# Designing a minibinder for NrdH, swap by swap

The target is the glutaredoxin-like protein NrdH from Bacilli.

Target sequence: MVTVFSKNNCMQCNMVKKWLADKAVQFKEINIDDEPQYIEQIKAMGFMAAPIIVKDEVSFSGFRPAELAKLV

Starting binder: DKLKEIFKKEEDATDKFFDVAEEVVELTKDEELQRQVESFGKKYIYLTDIFKGDKYKKVDSRKLRRDLRKFIKEFKKLRRILRDESKKLSQ

Co-folded model of the target and the binder:
């Protein structure tokens, strides 16, 4: 299961979600503006900016097509 | 082959470009810049799919060379636009 941590008014978040939808990849979205309790978890993972994308061993931040390709 | 190596050399700069573009778009609220960056992202996805998958062996090499040249040209143009917009933020 792919998890996307997003925020409001986030261009790269929208680009990631569109990529996942176009590739028919199921994902769970957590908007950190709506659920700020996840911010500490994201920081503990070493990330500072949305989008943060997580699946099993893979985690990264930002719009990164090469990393996104690893999710399929 | 040479086209894959050329694309690979552009990847790091292209990834970092999106981080900077996010910040510039957020601060300037420039909708046209946002649209240009998003359109460029689609081209980046297209080429990544070709070069990271098995597809580049199935694509006409002349078309792929043309598409890569267009990508690099658009990247250079967008970097100039982004640099100019960033200077406005620093006064």
């Amino acid at each position: 299961m792919v998890t996307v941590f997003s925020k409001n008014n986030c261009m790269q978040c929208n680009m990631v979600k569109k990529w996942l939808a176009d590739k028919a990849v199921q994902f769970k979205e957590i908007n950190i503006d709506d659920e700020p309790q996840y911010i500490e978890q994201i920081k503990a993972m070493g990330f500072m900016a949305a989008p943060i994308i997580v699946k099993d061993e893979v985690s990264f931040s930002g719009f990164r097509p090469a990393e996104l390709a690893k999710l399929v | 082959d040479k086209l894959k190596e050329i694309f690979k050399k552009e990847e790091d700069a292209t990834d970092k470009f999106f981080d900077v573009a996010e910040e510039v778009v957020e601060l300037t609220k420039d909708e046209e810049l946002q649209r240009q960056v998003e359109s460029f992202g689609k081209k980046y996805i297209y080429l990544t799919d070709i070069f990271k998958g098995d597809k580049y062996k199935k694509v006409d090499s002349r078309k792929l060379r043309r598409d890569l040249r267009k990508f690099i040209k658009e990247f250079k143009k967008l970097r100039r636009i982004l640099r100019d917009e960033s200077k406005k933020l620093s006064q």

Every structure and binding outcome here is a computer prediction, not a measurement.

## Helix 1 and the target's Q12 and R64

Round 1 tries D19->A/V37->N. The binder's D19, on helix 1, forms a salt bridge with target R64, while V37, on helix 2, rests against target M11. Is this variant a predicted downgrade from the starting design, our template?

Result: Yes, a large downgrade. No reliable bound arrangement emerges. Removing a charge pair and making a greasy contact polar could each hurt, but their effects can't be separated here.

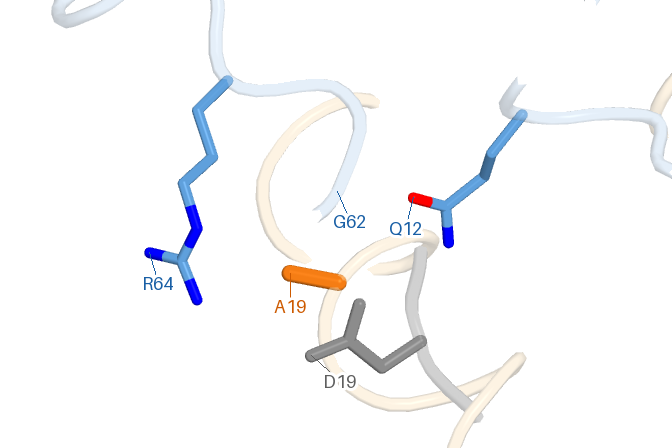
D19->A near target Q12, G62 and R64, with the old side chain gray, the new one orange and target residues blue. Throughout, dashed lines are the polar contacts of just the one model drawn; the discussion ignores those that don't recur across predictions.

Round 2 tries E22->Q on helix 1. The glutamate lies against target C10, M11 and Q12, hydrogen bonding to the M11 and Q12 backbone and the Q12 side chain. Does the swap help or harm predicted binding?

Result: It helps, and this becomes the template. Binder Q22 sits against target Q12 and hydrogen bonds to the backbone of Q12 and A50, while binder E26 gains a salt bridge to target K7. An amide can donate hydrogen bonds as well as accept them, which probably suits this site better.

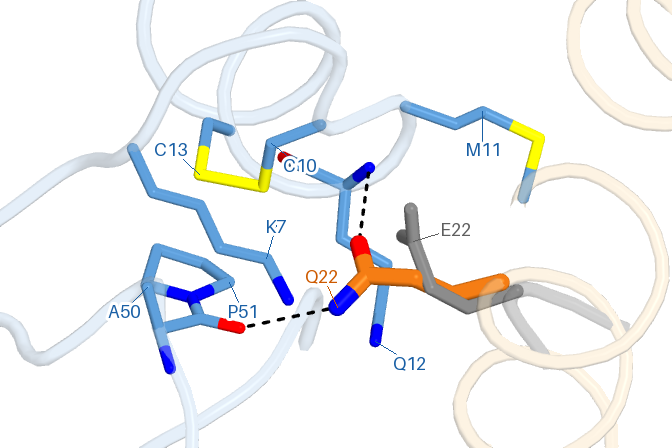
E22->Q among target K7, C10, M11, Q12 and A50.

Round 3 tries Q22->I, replacing the amide that links to target Q12 and A50. Would this variant be expected to bind any differently from the template?

Result: Yes, much more weakly. The binder can no longer be placed with confidence, plausibly because isoleucine's side chain cannot hydrogen bond.

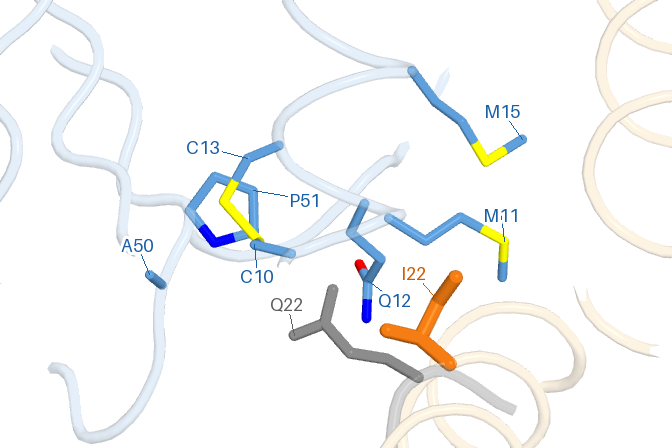
Q22->I beside target M11, Q12 and A50.

## The patches around target P65 and M11

Round 4 tries T48->H on helix 2, where the threonine leans on target P65. How is predicted binding affected?

Result: Negatively, by a wide margin. Histidine keeps the P65 contact, reaches target A66 and hydrogen bonds to its backbone. These added contacts don't explain the loss.

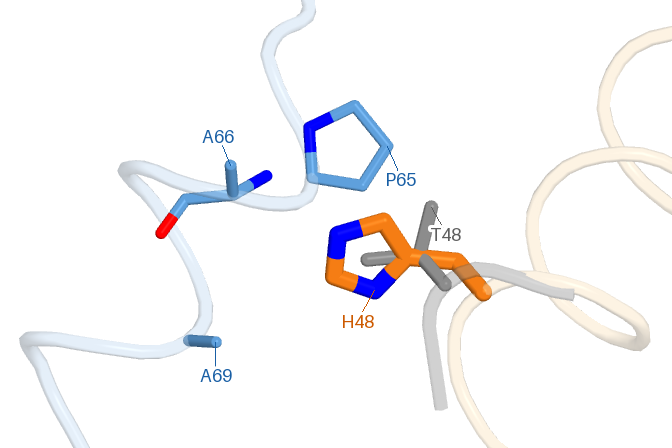
T48->H next to target P65, A66 and A69.

Round 5 tries Q22->T, putting a shorter polar residue where glutamine bonds to the backbone of target Q12 and A50. Which label fits the prediction: beneficial, detrimental or neutral?

Result: Strongly detrimental. Threonine touches target M11 and Q12 and hydrogen bonds to Q12, and binder V25 now meets M11. The backbone bonds are gone, however, suggesting that polarity is not enough without reach.

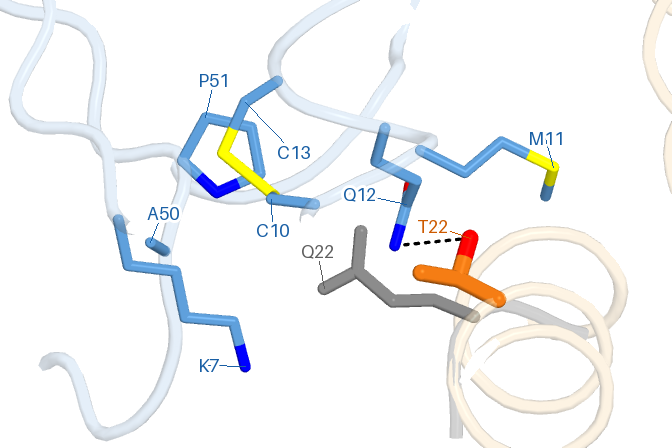
Q22->T with target M11, Q12, A50 and P51.

Round 6 tries E38->M/T48->H, both on helix 2. Binder E38 lies against target M11 and M15, and T48 against target P65. Does the pair improve predicted binding, or is it a liability?

Result: It's a serious liability. Binder M38 touches M11 but not M15, and H48 touches P65. Histidine is the likelier culprit, having done similar damage alone.

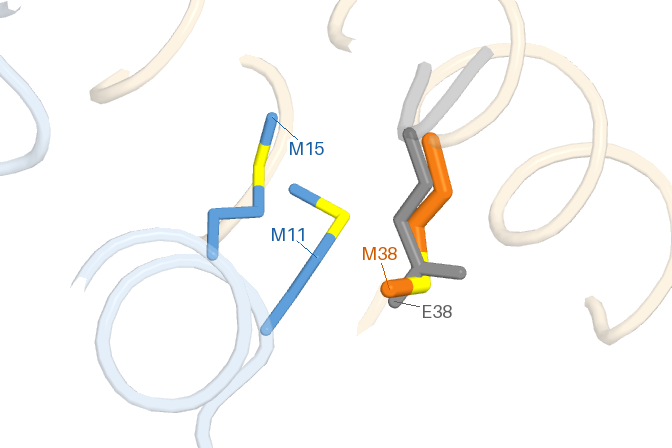
E38->M facing target M11 and M15.

## Outside the interface and along helix 2

Round 7 tries V20->A/S61->K, on helices 1 and 3. Neither original residue keeps steady contact with the target. Should we expect a downgrade from the template?

Result: No, an upgrade, and both swaps join the template. The new residues make no steady target contact either, so contacts don't explain the gain. Alanine and lysine generally favor helices more than valine and serine do, so a steadier fold is possible, but neither swap can be credited alone.

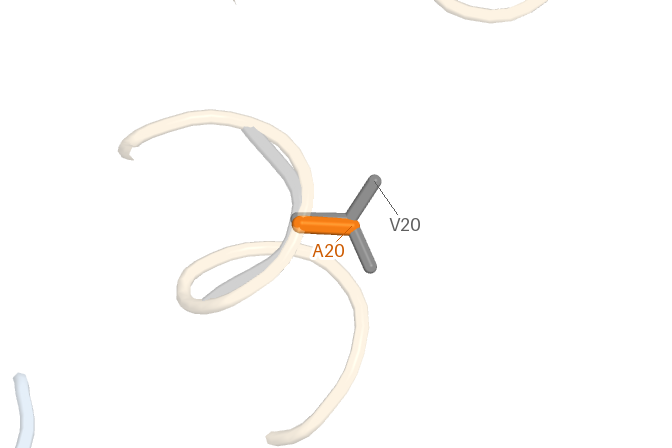
V20->A, with no target residue close enough to draw.

Round 8 tries T48->H/S90->A. In this template, binder T48 touches target P65 and A66, while S90, on helix 3, has no lasting target partner. Does the pair help or harm modelled binding?

Result: It harms. Histidine keeps those contacts and bonds to the A66 backbone, while binder A90 stays unengaged. Round 4 makes histidine the main suspect.

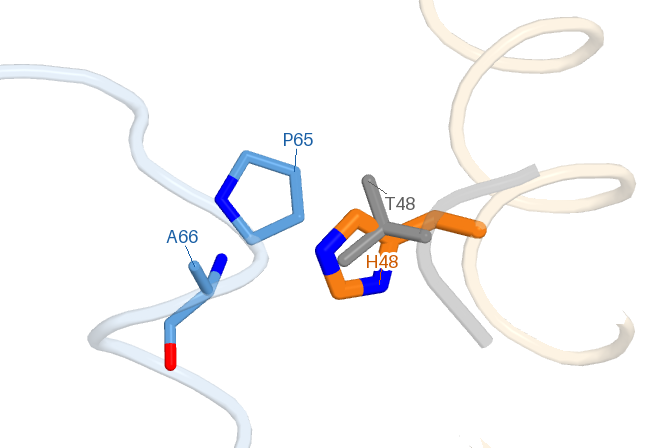
T48->H alongside target P65 and A66.

Round 9 tries G41->L on helix 2, where glycine only grazes target M15 and F63. Would the predicted binding differ from the template's?

Result: Yes, it is far weaker. Leucine presses against M15 and F63, but binder F18 and E38 lose M15, and binder Q34 loses target M11. Glycine probably leaves the room that lets its neighbors settle onto the target.

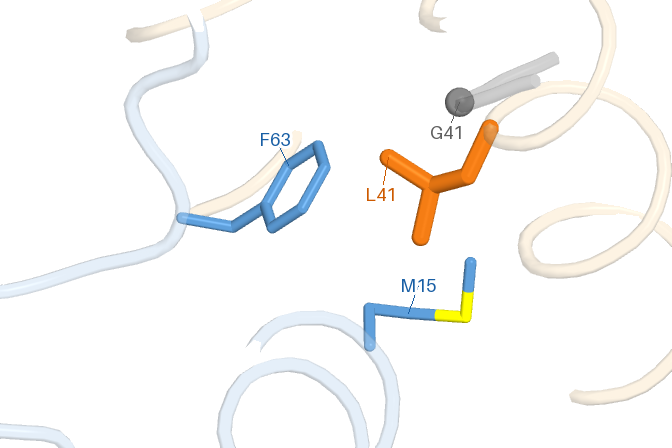
G41->L opposite target M15 and F63.

Round 10 tries Q34->E on helix 2, where glutamine rests on target M11. How is computed binding affected?

Result: It isn't, really, and the template keeps Q34. Glutamate makes the same contact, suggesting that their shared shape matters more here than charge.

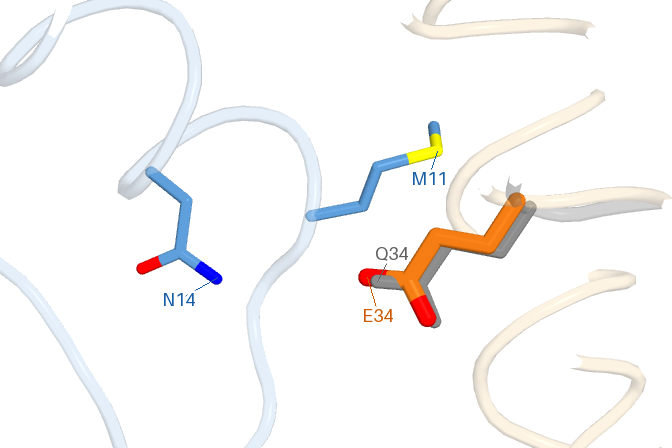
Q34->E near target M11 and N14.

Round 11 tries T48->H alone on the current template, replacing the threonine that meets target P65 and A66. Is it predicted to be beneficial, detrimental or neutral?

Result: Detrimental. Histidine again keeps those contacts and adds the A66 backbone bond. Its bulkier ring may carry a cost in fit that the contacts don't reveal.

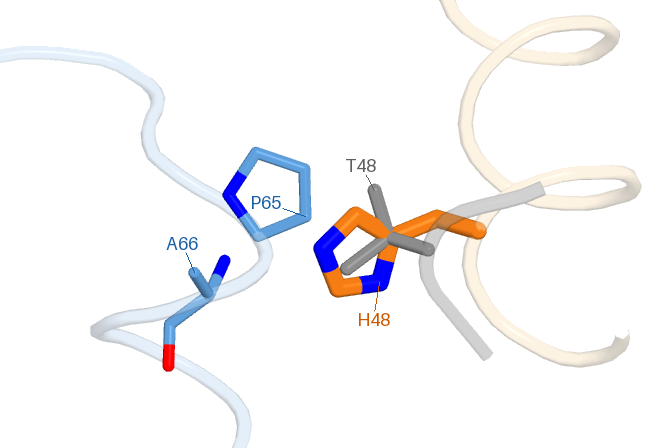
T48->H by target P65 and A66.

## The hydrophobic surface around target F63

Round 12 tries F18->D on helix 1, where the aromatic ring nestles against target M15 and F63. Does it improve modelled binding, or is it a liability?

Result: It's a major liability. The prediction yields no trustworthy complex. A short, charged side chain probably can't cover this greasy surface, and burying it would mean shedding water at a high cost.

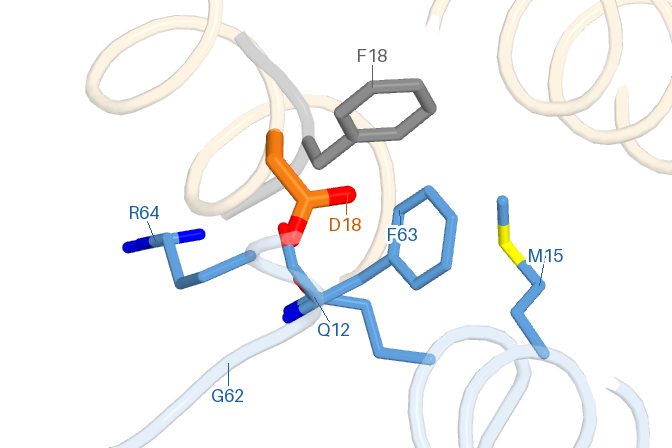
F18->D, laid onto the earlier design's pose, near target M15, F63 and R64.

Round 13 tries I45->Y on helix 2, where isoleucine fits against target W19, F63 and P65. Should this count as a predicted downgrade?

Result: Yes, a downgrade. Tyrosine keeps those partners and hydrogen bonds to target D22. Binder F18 gains contact with target Q12, and binder E38 bonds to target N14. However, binder K42 ends up near target K18, and repulsion between the lysines, or the ring's bulk, may outweigh the gains.

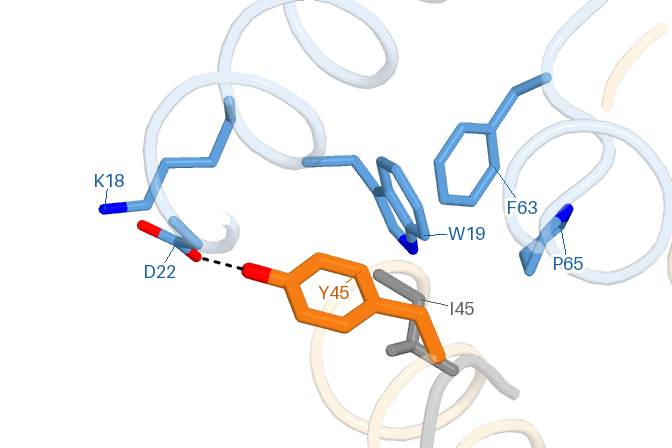
I45->Y among target K18, W19, D22, F63 and P65.

## Charged side chains near target R64, A66 and K23

Round 14 tries D19->E. The template's aspartate hydrogen bonds to target Q12 and forms a salt bridge with target R64. Does a longer acid help or harm predicted binding?

Result: It harms. Glutamate merely brushes Q12, the salt bridge disappears, and binder D15 loses its packing and backbone hydrogen bond with R64. The charge is unchanged, so the extra length probably upsets this network.

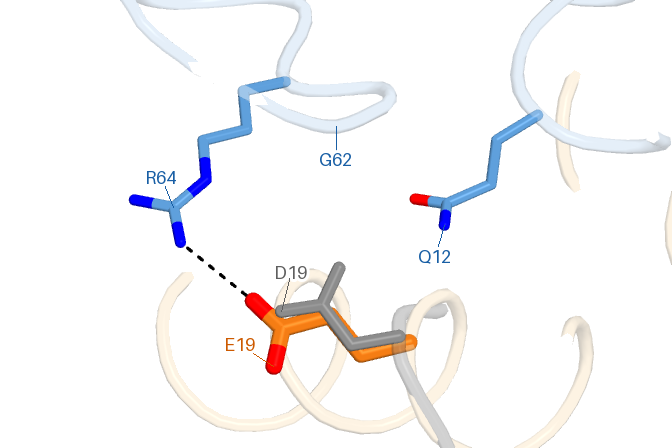
D19->E beside target Q12, G62 and R64.

Round 15 tries E11->R, reversing a helix 1 charge that only skims target A66. Is the variant expected to bind any differently?

Result: No, essentially no differently, so E11 stays. Arginine settles against A66 and binder K52 meets target A69, but these peripheral contacts seem to add little.

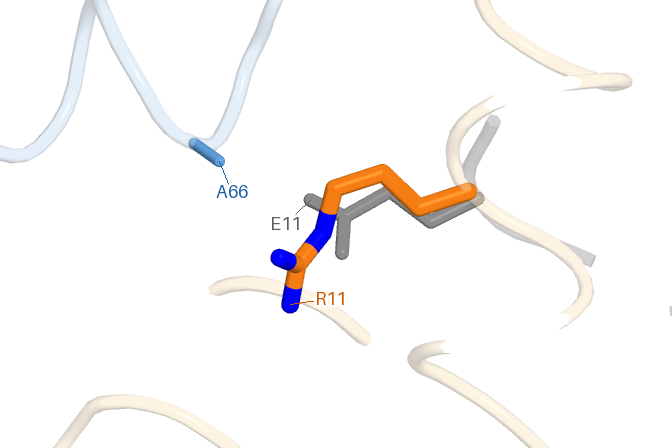
E11->R next to target A66.

Round 16 tries D19->E/D49->A. Binder D19 engages target Q12 and R64, while D49, on helix 2, forms a salt bridge with target K23. What happens to predicted binding?

Result: It suffers badly. The salt bridges vanish, as does binder D15's backbone bond to R64, although binder Q22 gains a hydrogen bond to Q12. The drop exceeds that of D19->E alone, suggesting that the K23 pairing is useful.

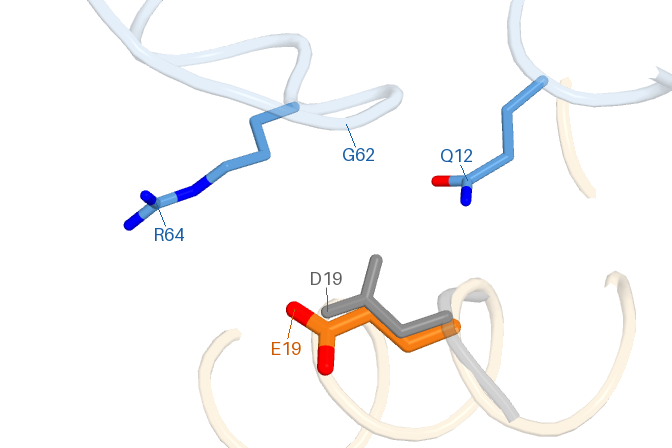
D19->E with target Q12, G62 and R64.

Round 17 tries E38->M/D49->E. Binder E38 touches target M11 and M15, and D49 pairs with target K23. Is the computed effect beneficial, detrimental or neutral?

Result: Neutral, and neither swap is kept. Methionine preserves the M11 and M15 contacts, while binder E49 retains the salt bridge and hydrogen bonds to target W19. Each replacement apparently does its predecessor's job.

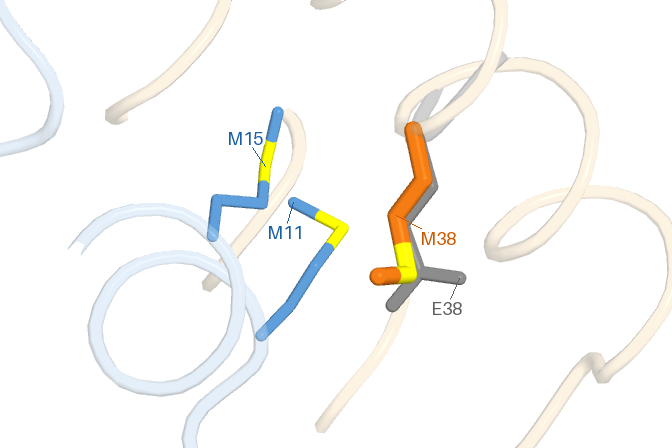
E38->M against target M11 and M15.

## What NrdH wants from a binder

The best design carries E22->Q/V20->A/S61->K and is predicted to bind far better than the start, with a confidently modelled interface.

Final binder: DKLKEIFKKEEDATDKFFDAAQEVVELTKDEELQRQVESFGKKYIYLTDIFKGDKYKKVDKRKLRRDLRKFIKEFKKLRRILRDESKKLSQ

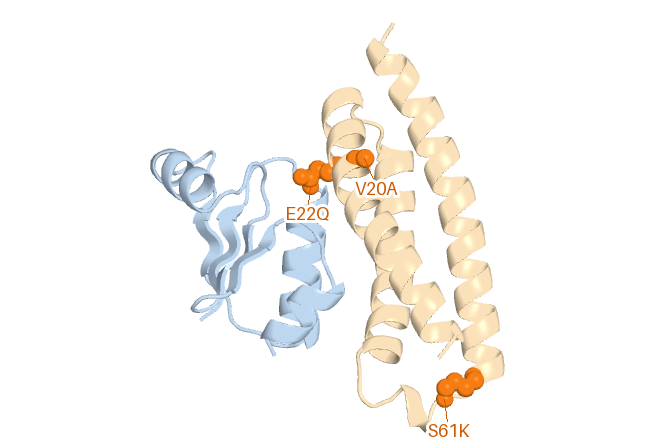
The final complex, with the target pale blue, the binder pale orange and the side chains changed from the start as orange spheres.

On binder helix 1, the predictions favor a large hydrophobic residue like F18 over target M15 and F63, a short acid at 19 for target Q12 and R64, and glutamine at 22 to reach the backbone of target Q12 and A50. Binder D15 and E26 flank these, meeting target R64 and K7 respectively.

On helix 2, they favor glycine at 41, isoleucine at 45 against target W19, F63 and P65, compact threonine at 48, and probably an acid at 49 for target K23. Binder positions 11, 34 and 38 look more tolerant, and A20 and K61 are favored as a pair outside the interface.

The predictions argue against an acid at 18, a longer acid at 19, short branched residues at 22, and extra bulk at 41, 45 or 48, even when that bulk brings new contacts.